# Side-chain recognition between a minibinder and an anti-sigma factor antagonist

The target, an anti-sigma factor antagonist from a Pseudomonadota bacterium: MRWLKLPRRGVRRMNVTSRTEDGVVIVSVEGRVHRERARQFMLEAKLAIGDQWGGRVLLDCQNMTYISTAGLREVLLIAKKISRHQGRFAICTLAEGIDRAFEVIGFDQIIDIHKSSEAALASIS

The starting 94-residue minibinder: EEIDFDDFDIDLSKIDVEFVRKVFKKYVKKAGKDPKEAFLAFYRELKSNPGFTKKNLLALVLIFGDLVEFFIDDEEEEEELEELVDLVLEEISQ

In silico complex, binder last:
């Protein structure tokens, strides 16, 4: 059984996974999106989205514990690209401190942000 | 001339959060109508607060520039904004 994986040595700060649920691409980010990992986060998110920029995308931040300025900018670039393709994008389950940062800089005015994945999925359906 | 913004972090415990919130909210409202003027007015007001470090000012200006670009559909206008943002970032870095 391979669901019990050993942590990656020296780089166990960020993990990005994805799945599709009811036609929504769900990108889950775990750990810390440090500046040196922001580009990788963007690349892994792009791979997960594939050609679904005009579709429905959810960024699940339940296990994200930190995000750098560079990471914040990559989230905004993803949101902008989805918007330009007439897609729908939401973020859910931000940790309290991160949620406050997003509110302070106005991301909540252009990105749908929800406390639960269920609410986020409902908003982009 | 080129500034590496990958080192900048926004730490809410180190900035005047209520001031930042008010300034962002005030000028996001204007970005839909006049993006370049909204950006410049944002910078002037943000700069008037002496409590920001150079790194925080650079990060906030860069983020707001990206946010304003969200309201621009025209490629030429987008390039003009990006040039304006670059000029401001360079000014801050001197």
């Amino acid at each position: 059984m391979r669901w019990l994986k050993l942590p990656r040595r020296g780089v166990r700060r960020m993990n990005v996974t994805s799945r599709t649920e009811d036609g929504v691409v769900i990108v889950s980010v775990e750990g810390r999106v440090h500046r040196e990992r922001a580009r990788q986060f963007m690349l892994e998110a792009k791979l997960a989205i594939g050609d679904q920029w005009g579709g429905r995308v959810l960024l699940d931040c339940q296990n994200m514990t930190y995000i750098s300025t560079a990471g914040l900018r990559e989230v905004l670039l993803i949101a902008k690209k989805i918007s330009r393709h007439q897609g729908r994008f939401a973020i859910c389950t931000l940790a309290e401190g991160i949620d406050r940062a997003f509110e302070v800089i106005g991301f909540d005015q252009i990105i749908d942000i929800h406390k639960s994945s269920e609410a986020a999925l409902a908003s982009i359906s | 001339e080129e500034i590496d913004f990958d080192d900048f972090d926004i730490d809410l415990s180190k900035i005047d959060v209520e001031f930042v919130r008010k300034v962002f909210k005030k000028y996001v409202k204007k970005a839909g109508k006049d993006p370049k003027e909204a950006f410049l007015a944002f910078y002037r007001e943000l700069k008037s607060n002496p409590g920001f470090t150079k790194k925080n000012l650079l990060a906030l200006v860069l983020i707001f520039g990206d946010l304003v670009e969200f309201f621009i559909d025209d490629e030429e206008e987008e390039e003009e904004l990006e040039e304006l943002v670059d000029l401001v970032l360079e000014e801050i870095s001197q």

The site combined nonpolar helical surface, including target Leu76, Ala101, Val104, Ile105 and Ile110, with basic target Arg73, Lys80 and Arg84. The binder met it mainly through its N-terminal loop and helices 1 and 3.

All structures and outcomes were computed rather than measured. Each trial was compared with the best design so far, the parent sequence, and swaps were carried forward only where stated. Residues not marked as the target's are the binder's.

## 1. p.Leu12Phe

Loop residue Leu12 rested against target Arg100 and Ala101. What p.Leu12Phe produced was tighter predicted binding, and it was kept. Phe12 touched target Ala101, Val104 and Ile105, suggesting that the larger ring covered this nonpolar patch better.

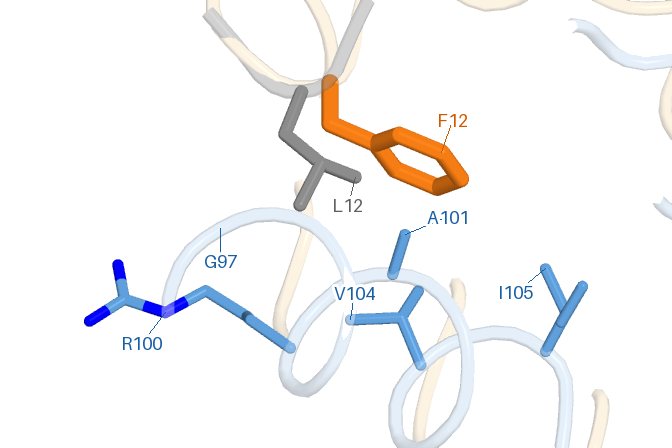
p.Leu12Phe, old side chain gray and new orange, with target Arg100, Ala101, Val104 and Ile105 in blue. Dashes in these pictures mark polar contacts in a single prediction; only those that persist from model to model count as bonds in the text.

## 2. p.Phe12Asn

Phe12 lay on target Ala101, Val104 and Ile105. The p.Phe12Asn variant was predicted to bind far more loosely than the parent sequence. Asn12 held no stable contact and the binder shifted, probably because a small amide could not replace a hydrophobic anchor.

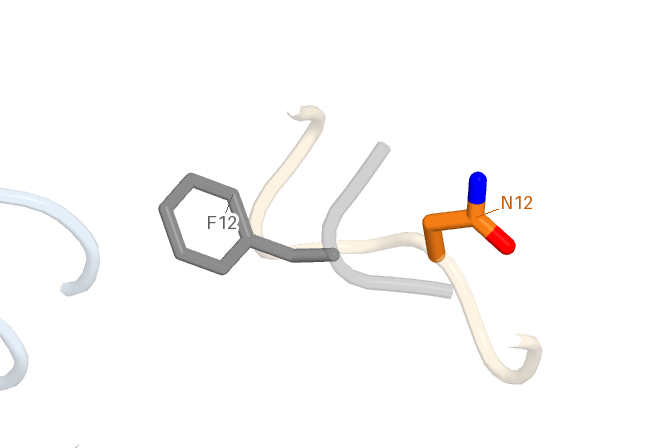
p.Phe12Asn, with the old binder superimposed on the new pose.

## 3. p.Glu76Asp

Glu76, in helix 4, had no lasting target contact. When p.Glu76Asp was introduced, the modelled complex was about as tight as before. Asp76 also lacked a partner, so the acid's length apparently mattered little.

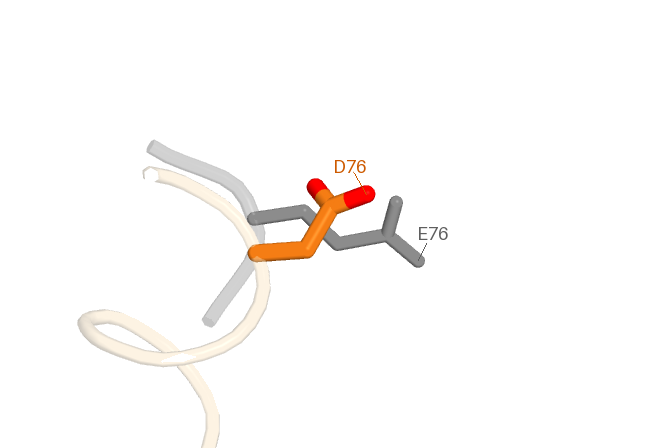
p.Glu76Asp, with no target residue near enough to draw.

## 4. p.Asp7Glu + p.Asp66Asn + p.Phe70Tyr

Loop residue Asp7 paired with target Arg35. In helix 3, Asp66 paired with target Arg73, and Phe70 touched target Ala79, Lys80, Ser83 and Ile110. Following these swaps, the binder was expected to bind more tightly, and all three were kept.

Glu7 lay against target Ile98 and Ala101, and Tyr70 gained a backbone hydrogen bond with target Arg84. Asn66 hydrogen-bonded to target Arg73, while Glu69 moved its salt bridge from target Lys80 to that arginine. No swap could be credited individually.

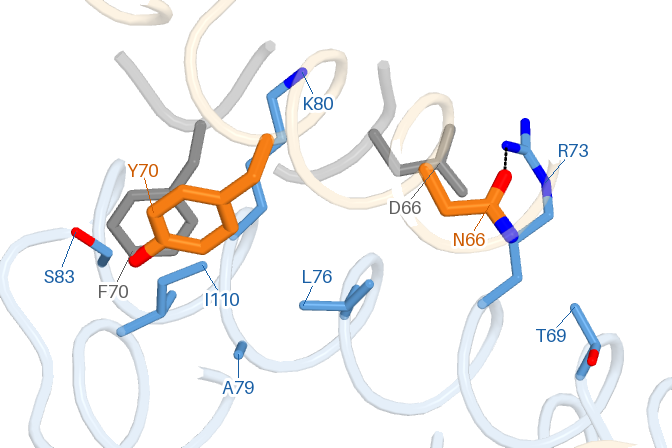
p.Phe70Tyr + p.Asp66Asn, with target Arg73, Ala79, Lys80 and Ile110.

## 5. p.Ile63Gln

Ile63, in helix 3, contacted target Thr69, Leu72 and Ile105. Carrying p.Ile63Gln, the binder was predicted to bind less readily. Gln63 retained only target Ile105, and the loop lost hydrogen bonds to target Tyr66 and Thr69. In this background, a branched hydrocarbon seemingly fitted better than an amide.

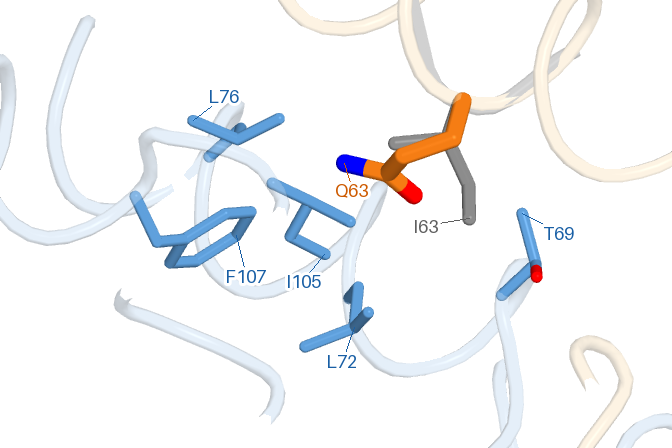
p.Ile63Gln, with target Thr69, Leu72 and Ile105.

## 6. p.Phe12Leu + p.Tyr70Phe + p.Phe71Tyr

Phe12 touched target Ala101 and Val104, Tyr70 met target Ala79, Lys80 and Arg84, and both Tyr70 and Phe71 reached target Ile110. The swaps produced weaker predicted binding. Leu12 only grazed target Val104, and Phe70 lacked the bond to target Arg84, while Tyr71 kept its contact. Reversing the first trial's gain plausibly contributed.

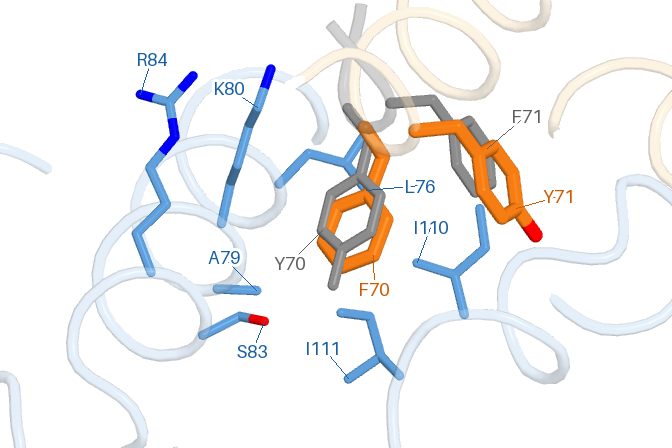
p.Tyr70Phe + p.Phe71Tyr, with target Ala79, Lys80, Arg84 and Ile110.

## 7. p.Phe5Ser + p.Phe8Tyr + p.Glu78Gln

In the loop, Phe5 touched target Gly97 and Arg100, and Phe8 nestled among target Ile67, Leu72, Ala101, Phe102 and Ile105. Glu78, in helix 4, paired with target Lys80. This variant's computed binding was roughly on par with the parent sequence.

Ser5 and Tyr8 made no persistent contacts, Gln78 hydrogen-bonded to target Lys80, and Asp9 reached target Ser68. The contacts did not explain why so much lost packing was tolerated.

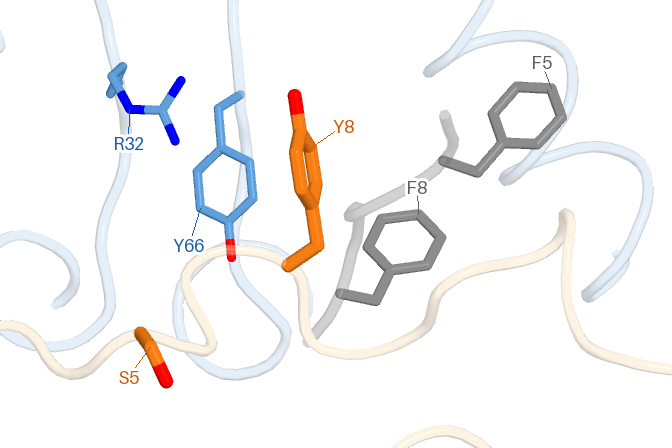
p.Phe8Tyr + p.Phe5Ser, old binder overlaid on the new pose, with target Arg32 and Tyr66.

## 8. p.Phe8Leu + p.Asp9Phe + p.Phe24Lys

Phe8 occupied its nonpolar cluster, Asp9 hydrogen-bonded to target Tyr66, and Phe24 of helix 1 touched target Ile105. When the swaps were introduced, the predicted complex was weaker. Leu8 and Phe9 largely disengaged, while Lys24 lay against target Ile105 and bonded to its backbone. Lost loop contacts or a charge beside nonpolar surface may have been responsible.

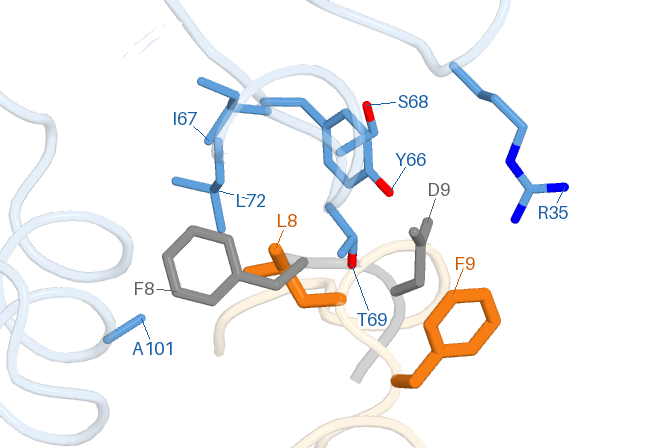
p.Phe8Leu + p.Asp9Phe, with target Tyr66, Ile67, Thr69 and Leu72.

## 9. p.Asn66Asp + p.Glu69Ala + p.Ile72Leu

Asn66 and Glu69 engaged target Arg73, while Glu69 and loop residue Ile72 made backbone hydrogen bonds with target Lys80. Following the swaps, the binder was expected to bind less tightly. Those backbone bonds survived, and Asp66 took over the salt bridge, but Tyr70 lost its bond to target Arg84. The acid may have been better placed at position 69, though no swap was isolated.

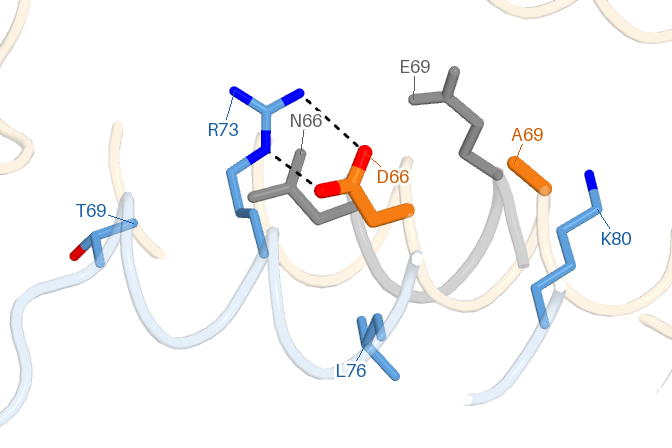
p.Asn66Asp + p.Glu69Ala, with target Arg73, Leu76 and Lys80.

## 10. p.Asp6Ser + p.Val20Phe + p.Glu78Arg

Loop residue Asp6 brushed target Tyr66, Val20 of helix 1 touched target Val104, and Glu78 paired with target Lys80. Bearing these swaps, the binder was predicted to bind far less readily. It could not be placed reliably, so contacts offered no explanation. Crowding by Phe20 and repulsion between Arg78 and target Lys80 remained conjectures.

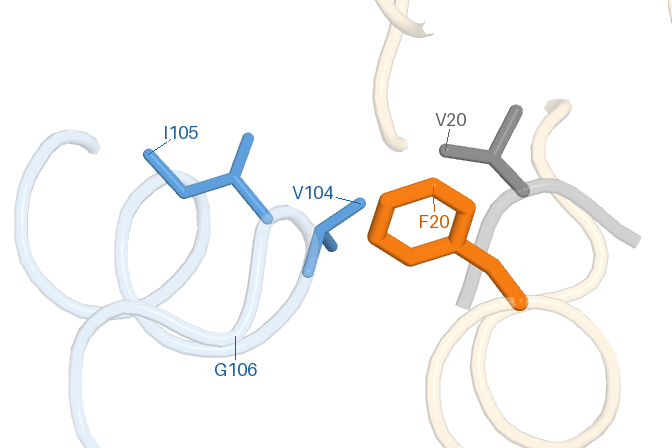
p.Val20Phe, with target Val104, Ile105 and Gly106.

## 11. p.Leu67Gln

Leu67, in helix 3, sat among target Leu76, Phe107 and Ile110. What p.Leu67Gln produced was weaker modelled binding. Of these, Gln67 kept only target Ile110, adding a hydrogen bond to the backbone of target Ile105. That bond apparently did not repay the lost hydrophobic packing.

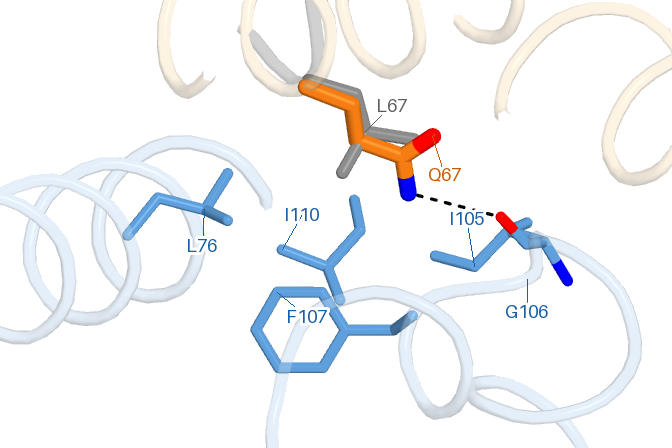
p.Leu67Gln, with target Leu76, Ile105, Phe107 and Ile110.

## 12. p.Tyr70Gln

Tyr70 spanned target Ala79, Lys80 and Ile110 and bonded with target Arg84. The p.Tyr70Gln variant was predicted to bind far more loosely. Gln70 touched target Leu76 and Ile110, bonding to the former's backbone, and salt bridges to target Arg73 and Arg84 disappeared. The ring probably both covered surface and positioned neighboring acids.

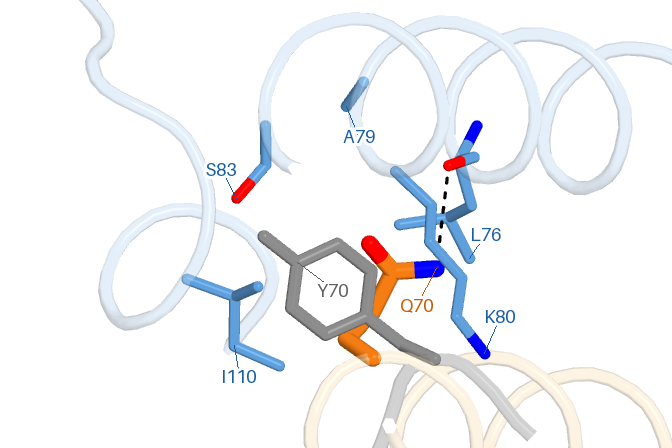
p.Tyr70Gln, with target Leu76, Ala79, Lys80 and Ile110.

## 13. p.Phe8His + p.Phe24Thr + p.Phe71Leu

Phe8 and Phe24 shared target Ile105, and Phe71 touched target Ile110. When all three were replaced, the computed complex was weaker. The binder shifted, His8 and Leu71 made only glancing contacts, and salt bridges to target Arg73 and Glu103 were lost, although Thr24 bonded to the backbone of target Val104. Together, the smaller side chains probably seated the binder less well.

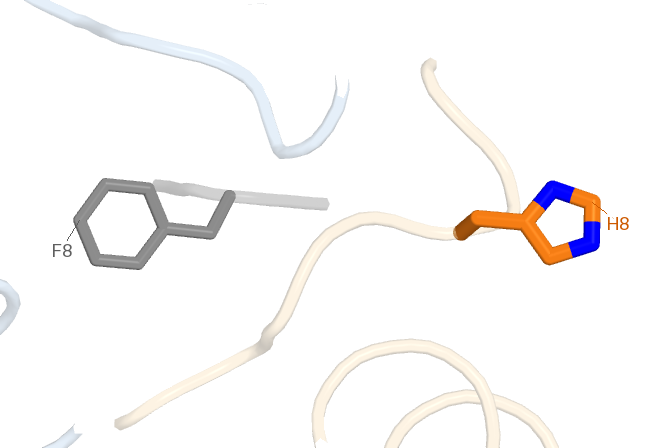
p.Phe8His, with the old binder superimposed on the new pose.

## 14. p.Phe8Leu

Besides filling its cluster, Phe8 made backbone hydrogen bonds with target Ile67 and Thr69. Following p.Phe8Leu alone, the binder was expected to bind about as tightly as the parent sequence. Leu8 kept only the bond to target Thr69. As in trial 7, the ring's packing seemed dispensable in this background, which implicated the accompanying swaps in trial 8.

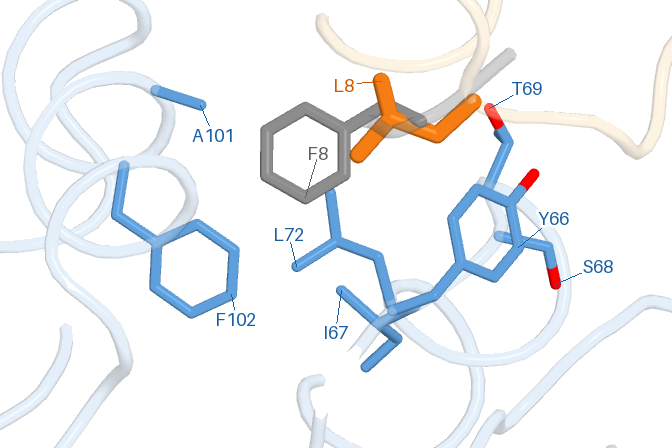
p.Phe8Leu, with target Ile67, Thr69, Leu72, Ala101 and Phe102.

## 15. p.Phe5His + p.Glu7Ala + p.Ile63Gln

Phe5 touched target Gly97 and Arg100, Glu7 met target Ile98 and Ala101, and Ile63 contacted target Thr69, Leu72 and Ile105. With these swaps, the binder was predicted to bind more readily and became the parent sequence.

His5 disengaged and Gln63 again kept only target Ile105. However, Ala7 and Asp4 formed backbone-to-backbone hydrogen bonds with target Ile67 and Gly97, respectively, and Ile3 settled on target Arg100 and Ala101. Since p.Ile63Gln alone had been unfavorable, the rearranged loop plausibly outweighed or removed its cost.

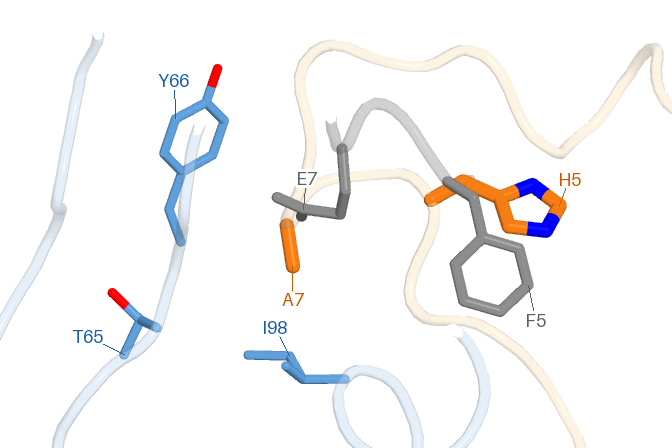
p.Glu7Ala + p.Phe5His, old binder overlaid on the new pose, with target Thr65, Tyr66 and Ile98.

## 16. p.Ala7Asp + p.Phe8Leu + p.Asn66Asp

Ala7 bonded to target Ile67, Phe8 now touched target Ile67, Ile98, Ala101 and Phe102, and Asn66 lay against target Arg73. The swaps produced weaker predicted binding. Asp7 turned to target Arg35, Leu8 scarcely made contact, and Ile3 and Asp4 lost their new interactions. Loop release probably outweighed Asp66's salt bridge with target Arg73.

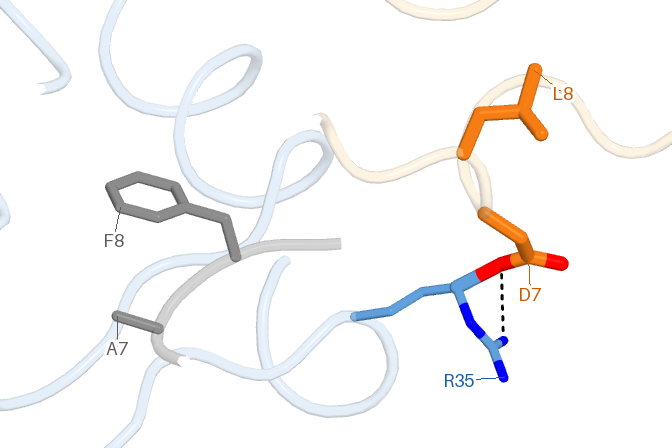
p.Phe8Leu + p.Ala7Asp, old binder overlaid on the new pose, with target Arg35.

## 17. p.Glu2Ala + p.Phe8Val + p.Lys25Arg

Glu2 skimmed target Glu96, Gly97 and Arg100, Phe8 filled its cluster, and Lys25 of helix 1 touched target Gln109. This variant was modelled as a looser binder. Ala2 had no lasting contact, Val8 reached only target Ala101, and Asp4 lost its backbone bond. Arg25's new salt bridge with target Asp108 apparently could not compensate.

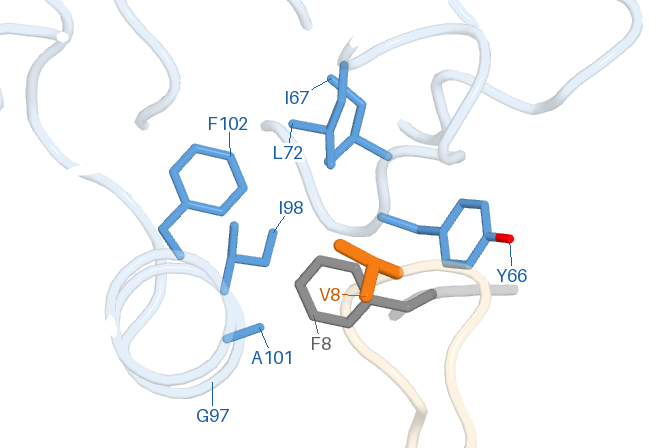
p.Phe8Val, with target Ile67, Ile98, Ala101 and Phe102.

## What the target wanted from a binder

The best design came from trial 15 and was predicted to bind far better than the start. It carried p.Phe5His + p.Asp7Ala + p.Leu12Phe + p.Ile63Gln + p.Asp66Asn + p.Phe70Tyr.

Its sequence: EEIDHDAFDIDFSKIDVEFVRKVFKKYVKKAGKDPKEAFLAFYRELKSNPGFTKKNLLALVLQFGNLVEYFIDDEEEEEELEELVDLVLEEISQ

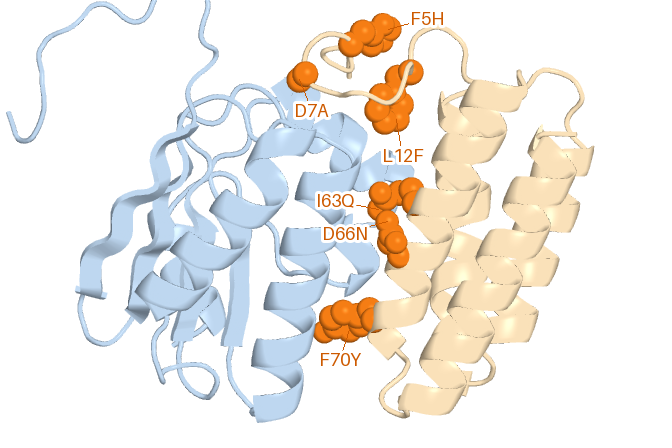
The final complex, target pale blue and binder pale orange, with side chains that differ from the start as orange spheres.

The predictions most clearly favored a large hydrophobe at binder position 12 against target Ala101 and Ile105, a nonpolar side chain at 67, and an aromatic ring at 70. An amide at any of these was costly, especially at 12 and 70.

Combined swaps less firmly supported Ala7 and Phe8 in a loop bonded to the target backbone, compact Val20, aromatic Phe24 and Phe71, and neutral Asn66, with Glu69 and Glu78 facing target Arg73 and Lys80. Preferences at positions 8 and 63 appeared to depend on the rest of the design. Overall, the predictions argued against trading the hydrophobic anchors for isolated hydrogen bonds, or loop contacts for an extra salt bridge.